Client: How does an antibody grip a site where hydrophobic side chains lie among acids and lysines? The target is an anti-sigma factor antagonist from Bacillota.

Target sequence: MEFKLESKNTDEFLVLYPMGELDVYNTKKFKEKSIKLYEKDKKDILFDCKELEYLDSTGLGSLIYILKEVEKNDNKIVIENLNPQIMKLFKITKLEDMFEIRG

Starting Fv: VH: EVQLVQSGAEVKKPGASVKVSCKASGYTFTKLNIHWVRQAPGQGLEWIGGIKSYNGETVYRRKFQGRVTMTADTSTSTVYMELSSLRSEDTAVYYCARVTRYHIFAVWGQGTLVTVSS VL: DVQVTQSPSSLSASVGDRVTITCRSSQSLTFLGLLTRLSWYLHKPGKAPQLLIYEASTRASGVPDRFSGSGSGTDFTLTISSLQPEDFATYYCMQHSGSRYTFGQGTKVEIK

Here is the predicted structure of the unmutated complex.
Amino acid sequence: MEFKLESKNTDEFLVLYPMGELDVYNTKKFKEKSIKLYEKDKKDILFDCKELEYLDSTGLGSLIYILKEVEKNDNKIVIENLNPQIMKLFKITKLEDMFEIRG
Amino acid sequence: EVQLVQSGAEVKKPGASVKVSCKASGYTFTKLNIHWVRQAPGQGLEWIGGIKSYNGETVYRRKFQGRVTMTADTSTSTVYMELSSLRSEDTAVYYCARVTRYHIFAVWGQGTLVTVSS
Amino acid sequence: DVQVTQSPSSLSASVGDRVTITCRSSQSLTFLGLLTRLSWYLHKPGKAPQLLIYEASTRASGVPDRFSGSGSGTDFTLTISSLQPEDFATYYCMQHSGSRYTFGQGTKVEIK
């Protein structure tokens, strides 16, 4: 229900867990927290979206913003566990190839 | 090093078909798509279509719909483009290119000259 | 399908000249104010095309900084700030906002 962002570091990734609904009401906070965490170690980012229930165009915009920031340091974004509705949104907008989408 | 190596030049008569290969190396073949672009003499670049390497799904420029077939062989990391019912205006250099996450053509094959003449 | 049109079709220039090429799209290529689905290519006879600029303004790796791109929405510009001998070529914009891609007709840059 309420959006949450949790994190952990592995040897390879900053792992981010967006949970709930990512929309206009929380995308600014989501971007700022994600970038702040990224700047500490500048690793590739893995978004584990198992608990991500909803994503709209504002949420997509925030992901594009983060991608552009991490690519400045030759890092990438991997996304896992998108539900079918969100995966369809990536396909319709042709964003599925901009991110490394797994599983 | 990422490379796309195409098959050699072909000479064909009108009405025949041609099949050009594009062998990929230096990256995980199924992660990125392959598109085809041609240039006829005195003309600009023309996008033909593309194929998703991992599942074979294709999209073609409308004018080639029905005459072009693209296939992928994951076991050999090779994409094929077949153009049928050849006409003299199909004489061109044919390029394959790898499409990156920005949907752009950063890595290209060397080109394959296809000549259609009677 | 989205069409793109370049201007001029050709131009003559000398080494050291500033060159400007425009590309106009039939529909906006800018998504969410953040992503612009337009790229620029250089093509010389006998060679494969070469990516210069992607996302309207970002130089590809290894491309000299005399090449710059600008624009958003429907109107885009490629600029060569000081033309070098190796820059005589044909230049293409390409849009990729839909499932089907479109090249501009090309701009041939010739030595004067």
């Amino acid at each position: 229900m309420e959006f949450k962002l949790e994190s952990k570091n592995t040897d390879e990734f900053l792992v981010l867990y967006p949970m709930g609904e990512l929309d206009v009401y929380n995308t600014k906070k989501f971007k700022e927290k994600s970038i702040k965490l990224y700047e500490k170690d500048k690793k590739d980012i893995l978004f584990d979206c198992k608990e991500l229930e909803y994503l709209d165009s504002t949420g997509l915009g925030s992901l594009i913003y983060i991608l552009k920031e991490v690519e400045k340091n030759d890092n990438k974004i991997v996304i896992e566990n998108l539900n079918p509705q969100i995966m369809k949104l990536f396909k319709i907008t042709k964003l599925e190839d901009m991110f490394e989408i797994r599983g | 090093e990422v490379q796309l190596v195409q098959s050699g030049a072909e000479v064909k008569k009108p009405g025949a078909s041609v099949k050009v290969s594009c062998k990929a190396s230096g990256y995980t073949f199924t992660k990125l798509n392959i598109h085809w672009v041609r240039q006829a003499p005195g003309q600009g670049l023309e996008w033909i279509g593309g194929i998703k390497s991992y599942n074979g799904e294709t999209v073609y420029r409308r004018k080639f719909q029905g005459r072009v077939t693209m296939t992928a062989d994951t076991s050999t990391s090779t994409v094929y483009m077949e153009l049928s019912s050849l006409r003299s205006e199909d004489t061109a250099v044919y390029y394959c290119a790898r499409v990156t996450r920005y949907h752009i053509f950063a890595v290209w094959g060397q080109g394959t000259l296809v000549t259609v003449s009677s | 399908d989205v069409q793109v049109t370049q201007s001029p079709s050709s131009l003559s220039a000398s080494v050291g000249d500033r060159v400007t090429i425009t590309c106009r799209s039939s529909q906006s290529l800018t998504f969410l104010g953040l992503l612009t689905r337009l790229s620029w290519y250089l093509h010389k006879p006998g060679k494969a095309p070469q990516l210069l600029i992607y996302e309207a303004s970002t130089r590809a790796s290894g491309v000299p900084d005399r090449f710059s791109g600008s624009g958003s929405g429907t109107d885009f510009t490629l600029t060569i700030s000081s033309l070098q001998p190796e820059d005589f070529a044909t230049y293409y914009c390409m849009q990729h906002s839909g499932s089907r891609y479109t090249f501009g007709q090309g701009t041939k840059v010739e030595i004067k």

Consultant: It has to cover the nonpolar surface while leaving each charge a partner or access to water. Every structure and binding verdict here is predicted, and none is measured. Numbering is sequential along each chain; antibody residues are marked heavy or light, and the rest are the target's.

At the start, CDR-L1 lies across L60, I64, L95 and M98, light E55 pairs with K68, and CDR-H3 meets E71, D97 and M98.

Client: What does heavy R101A do?

Consultant: It is a predicted gain and becomes the current lead. This CDR-H3 arginine forms a salt bridge with E71, whereas alanine hydrogen-bonds to E71 through its backbone. Heavy R98 now pairs with D74, heavy T100 bonds to E71 and heavy Y54 reaches R102, though light R37 loses its bond to T93. Removing bulk probably lets the heavy chain settle closer.

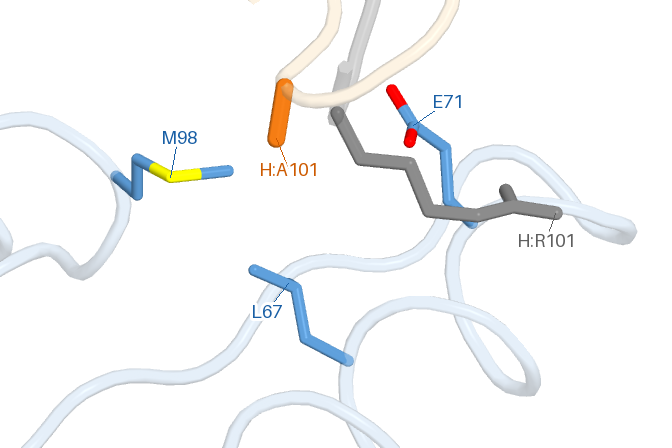
Heavy R101A near target L67, E71 and M98, with the previous binder overlaid on the new pose, the old side chain gray, the new one orange and target residues blue. These views use one predicted model apiece and draw its polar contacts as dashes; some don't hold up in repeat predictions, and the text doesn't count them.

Client: And heavy Y102L, next door?

Consultant: The calculation favors it, so it joins the current lead. Leucine keeps tyrosine's contacts with the helical residues L67, K68 and E71, giving up M98 and a backbone hydrogen bond to E71. Light H96 picks up M98. A compact aliphatic group may fit this helix better than a ring.

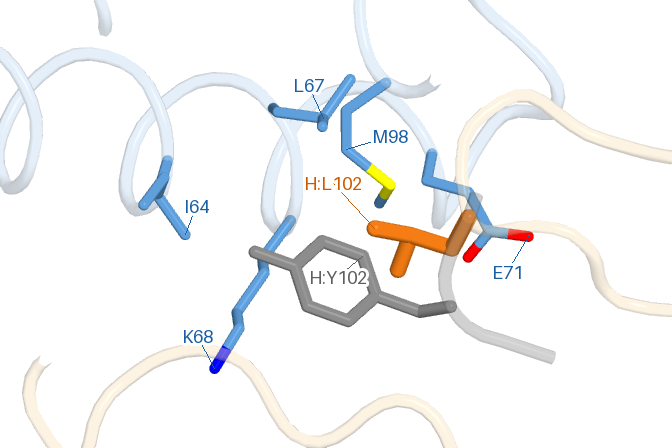
Heavy Y102L beside target I64, L67, K68, E71 and M98.

Client: How does heavy K31S fare in CDR-H1?

Consultant: That variant is less likely to bind, by the model. Lysine lies against D44 and N75, with its backbone bonded to K76, while serine only grazes K76. It seems too short to span these loops, and offers the acidic D44 no positive charge.

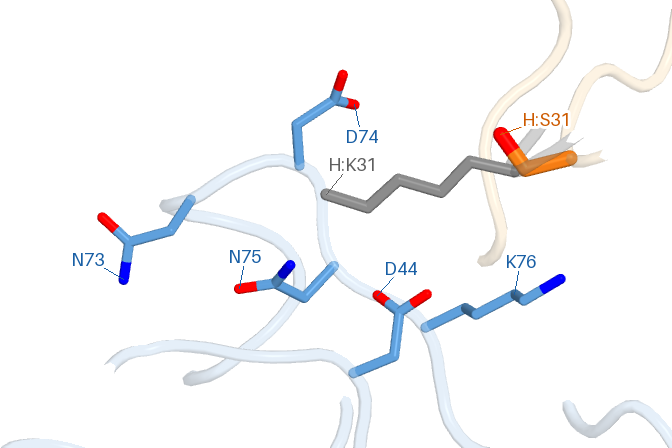
Heavy K31S with target D44, N75 and K76.

Client: What about heavy Y54H+R98Y?

Consultant: The pair is computed to be unfavorable. In CDR-H2, heavy Y54 rests on the strand residues E100 and R102, but histidine just brushes E100. In CDR-H3, tyrosine replaces heavy R98's salt bridge to D74 with a hydrogen bond. Either the smaller ring or the missing charge could be responsible.

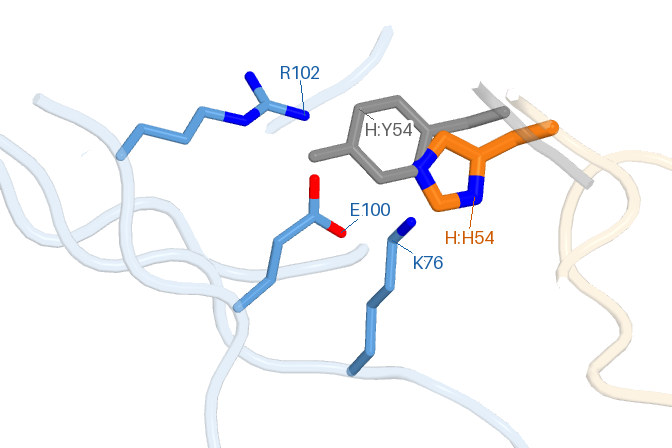
Heavy Y54H near target K76, E100 and R102.

Client: What happens with heavy L102D?

Consultant: It gives a predicted loss. Aspartate touches E71 but lets go of L67 and K68, and the antibody shifts on the target. A carboxylate is probably a poor cover for nonpolar surface, and E71 may repel it.

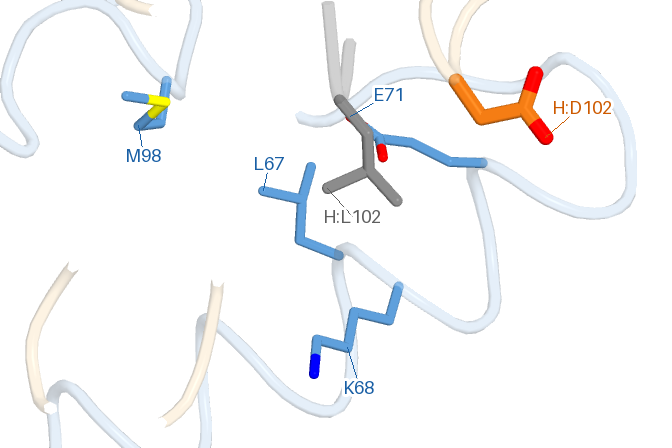
Heavy L102D with target L67, K68, E71 and M98.

Client: And heavy T100H, in the same loop?

Consultant: The prediction is essentially unchanged, and the current lead keeps threonine. Histidine trades a hydrogen bond with E71 for packing across E71 and D74. Heavy R98 loses its salt bridge while heavy A101 gains contacts with L67, E71 and M98, so the changes may cancel.

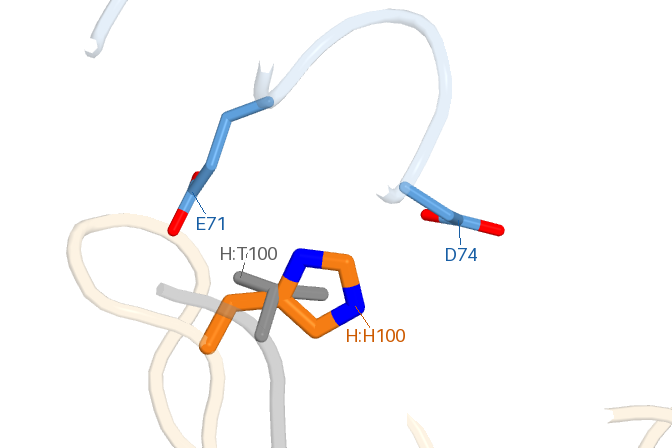
Heavy T100H beside target E71 and D74.

Client: How does heavy L102R compare?

Consultant: It is disfavored by the calculation. Arginine touches E71 and bonds to its backbone, but leucine's contacts with L67 and K68 disappear. Since both charges fare worse here, nonpolar coverage looks more useful than a charged side chain.

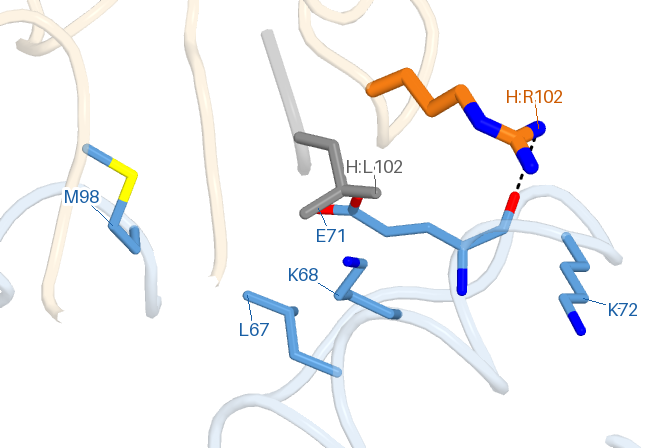
Heavy L102R among target L67, K68, E71, K72 and M98.

Client: What of heavy A101T?

Consultant: By the model, it is less likely to bind. Both residues touch K76, and the only contact lost is between light H96 and M98. That explains little, though a branched side chain may be awkward in this part of CDR-H3.

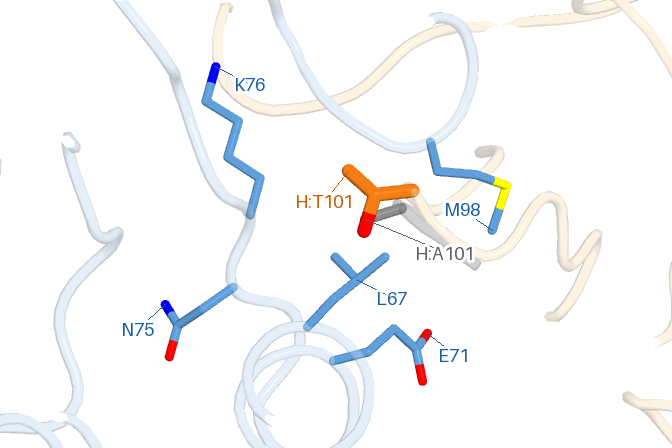
Heavy A101T near target L67, E71, K76 and M98.

Client: Back in CDR-H1, what does heavy K31I give?

Consultant: A predicted loss. Isoleucine keeps the backbone bond to K76 and leans on that residue, but no longer reaches D44 or N75. Taken with serine, this suggests that lysine's length or charge matters.

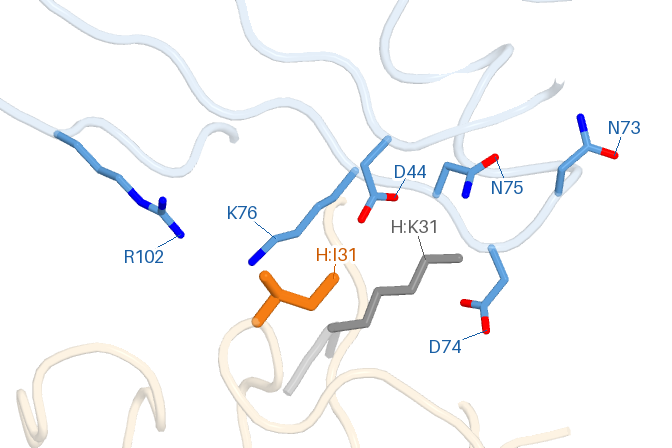
Heavy K31I with target D44, N75 and K76.

Client: How about light S97D in CDR-L3?

Consultant: This mutation is computed to be unfavorable. Serine sits at the fringe of target D97, and aspartate makes only glancing contact with K94. Light R37 loses the salt bridge it has with target D97 in the current lead, perhaps because the added acid disturbs that pairing.

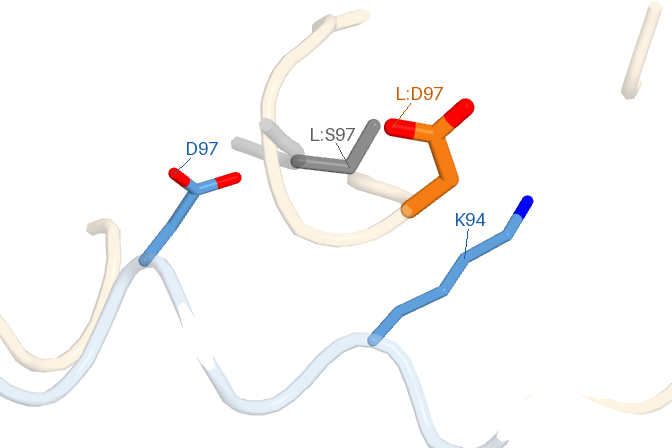
Light S97D near target K94 and D97.

Client: And heavy R98H + light F31R?

Consultant: That variant is far less likely to bind, by the model. Histidine has no lasting contact in place of the D74 salt bridge. In CDR-L1, phenylalanine covers I64, T93 and L95, whereas arginine merely skims K94, and the binding pose moves. Losing an ion pair and a hydrophobic contact together plausibly explains it, but their shares can't be separated.

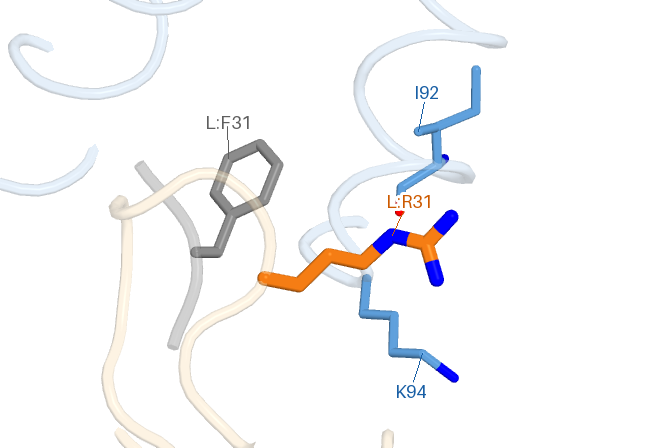
Light F31R near target I92 and K94, with the previous binder overlaid on the new pose.

Client: What does heavy R98N+A101I do?

Consultant: The calculation disfavors it. Asparagine drops the link to D74, while isoleucine meets L67 and E71 instead of alanine's partner, K76. Light R37 and light H96 both come off M98. Lost charge, added bulk or both may be at fault.

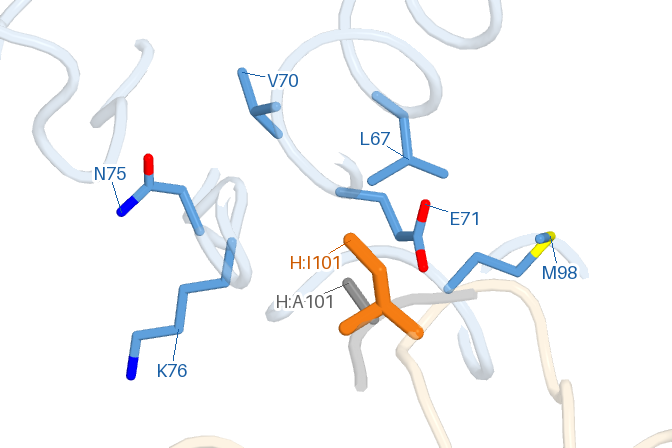
Heavy A101I among target L67, E71, K76 and M98.

Client: What about light R37K in CDR-L1?

Consultant: It is computed to be about neutral, so arginine stays. Lysine reproduces the salt bridge to D97, the bond to K94's backbone and the contact with M98. Nearby, light F31 exchanges its partners for K94. Either long, positive side chain appears to serve.

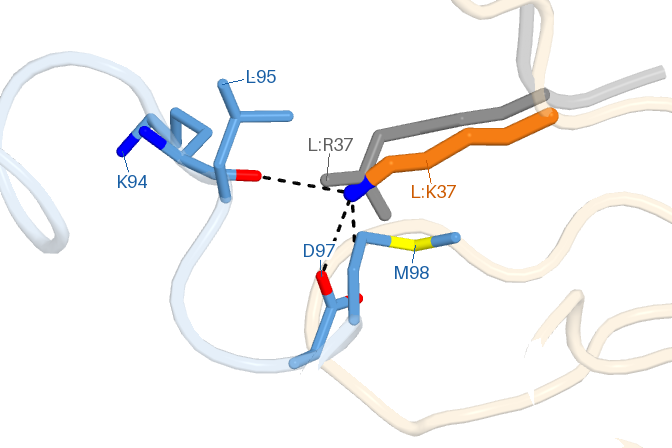
Light R37K with target K94, L95, D97 and M98.

Client: And light S99D in CDR-L3?

Consultant: The model sees little difference, and the current lead stands. Serine's backbone hydrogen bond to D97 gives way to a marginal touch, and light R37 and light H96 leave M98. The contacts don't explain why this is tolerated.

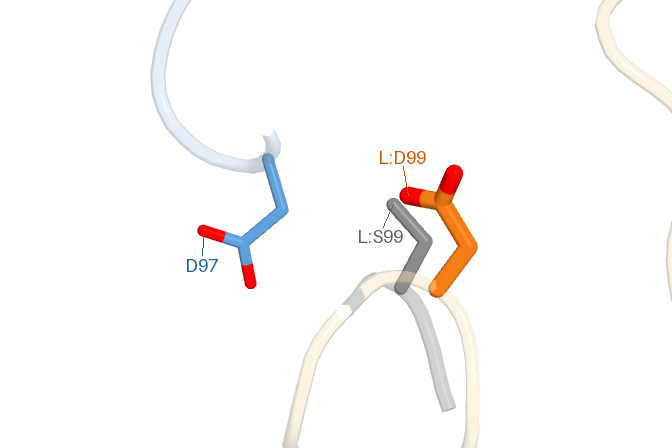
Light S99D beside target D97.

Client: How does heavy Y54N + light L34N come out?

Consultant: As a large predicted loss. Tyrosine's hold on E100 and R102 goes, as do the CDR-L1 leucine's contact with G61 and backbone bond to K68. Neither asparagine engages the target consistently, and the antibody repositions. Glycine leaves a helix surface open for a nonpolar group to cover, a role that likely suits asparagine poorly, but neither mutation is assessed alone.

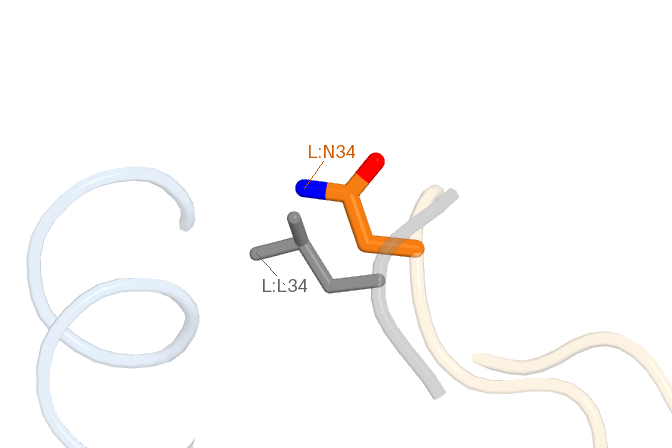
Light L34N, with the previous binder overlaid on the new pose and no target residue near enough to draw.

Client: What about light F31V+S99Y?

Consultant: This variant is more likely to bind, by the model, and becomes the current lead. Valine retains L95 while releasing I64 and T93, and tyrosine lies against D97 in place of serine's backbone bond. Light L32 gains L60, heavy I104 meets E71, and the backbone of heavy L102 bonds to E71. The interface may seat better overall, though the credit can't be assigned to either mutation.

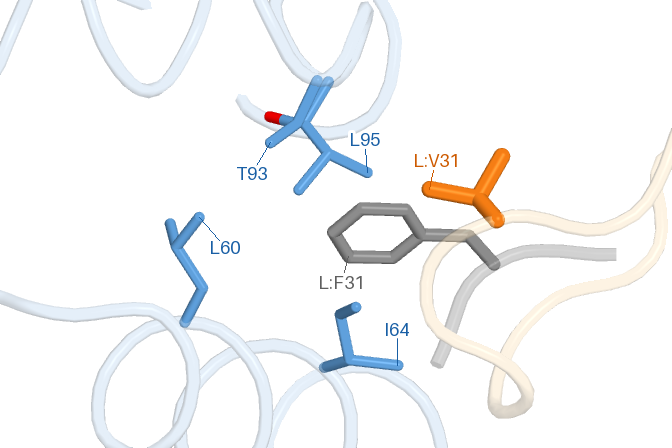
Light F31V near target L60, I64, T93 and L95.

Client: On that background, what does light G98K do?

Consultant: It brings no real predicted change, so glycine remains. Both residues at this CDR-L3 position bond to D97 through the backbone, which suggests the side chain adds little.

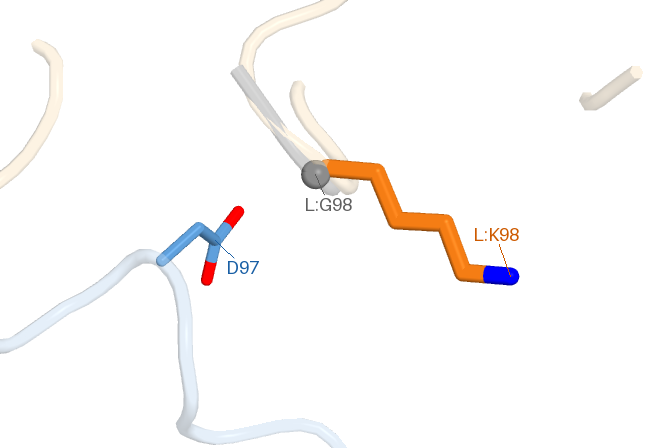
Light G98K beside target D97.

Client: And heavy H103Y in CDR-H3?

Consultant: It is disfavored by the calculation. Histidine nestles against D97 and M98 and bonds to D97's backbone. Tyrosine instead contacts E71 and bonds to that backbone, while heavy L102 loses L67. The larger ring may not fit where histidine sits.

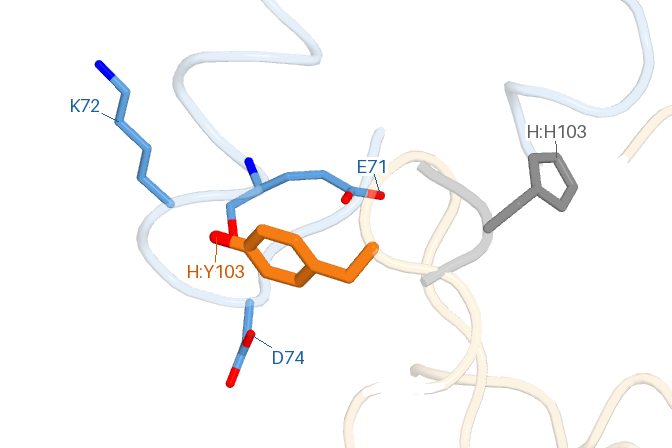
Heavy H103Y near target E71, K72 and D74, with the previous binder overlaid on the new pose.

Client: Which design ranks highest overall?

Consultant: The one carrying heavy R101A+Y102L and light F31V+S99Y. By the model, it is far more likely to bind than the start, and its interface is predicted with confidence.

Its sequence: VH: EVQLVQSGAEVKKPGASVKVSCKASGYTFTKLNIHWVRQAPGQGLEWIGGIKSYNGETVYRRKFQGRVTMTADTSTSTVYMELSSLRSEDTAVYYCARVTALHIFAVWGQGTLVTVSS VL: DVQVTQSPSSLSASVGDRVTITCRSSQSLTVLGLLTRLSWYLHKPGKAPQLLIYEASTRASGVPDRFSGSGSGTDFTLTISSLQPEDFATYYCMQHSGYRYTFGQGTKVEIK

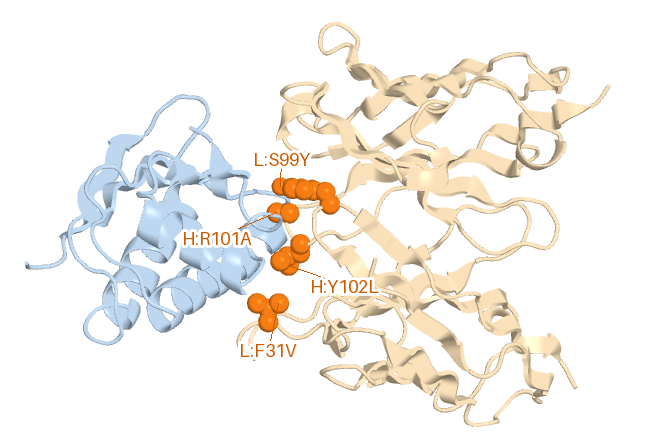
The whole final complex, with the target pale blue, the binder pale orange and side chains that differ from the start as orange spheres.

Client: So what does this target want from a binder?

Consultant: The predictions favor a compact CDR-H3 against the helix bearing L67, K68 and E71: small alanine at heavy 101, aliphatic leucine at heavy 102, and histidine at heavy 103 reaching D97 and M98. Around it they favor positive partners for the target's acids. In the best design, heavy K31 pairs with D44, heavy R98 with D74, and light R37, where lysine does about as well, with D97.

They also favor nonpolar side chains at light 31 and 34, facing L95 and G61, and tyrosines at heavy 54 and light 99, although the evidence for these, as for heavy R98, comes from paired mutations. They argue against larger residues at heavy 101, either charge at heavy 102, tyrosine at heavy 103, an acid at light 97, and replacing heavy K31 with a shorter, neutral side chain.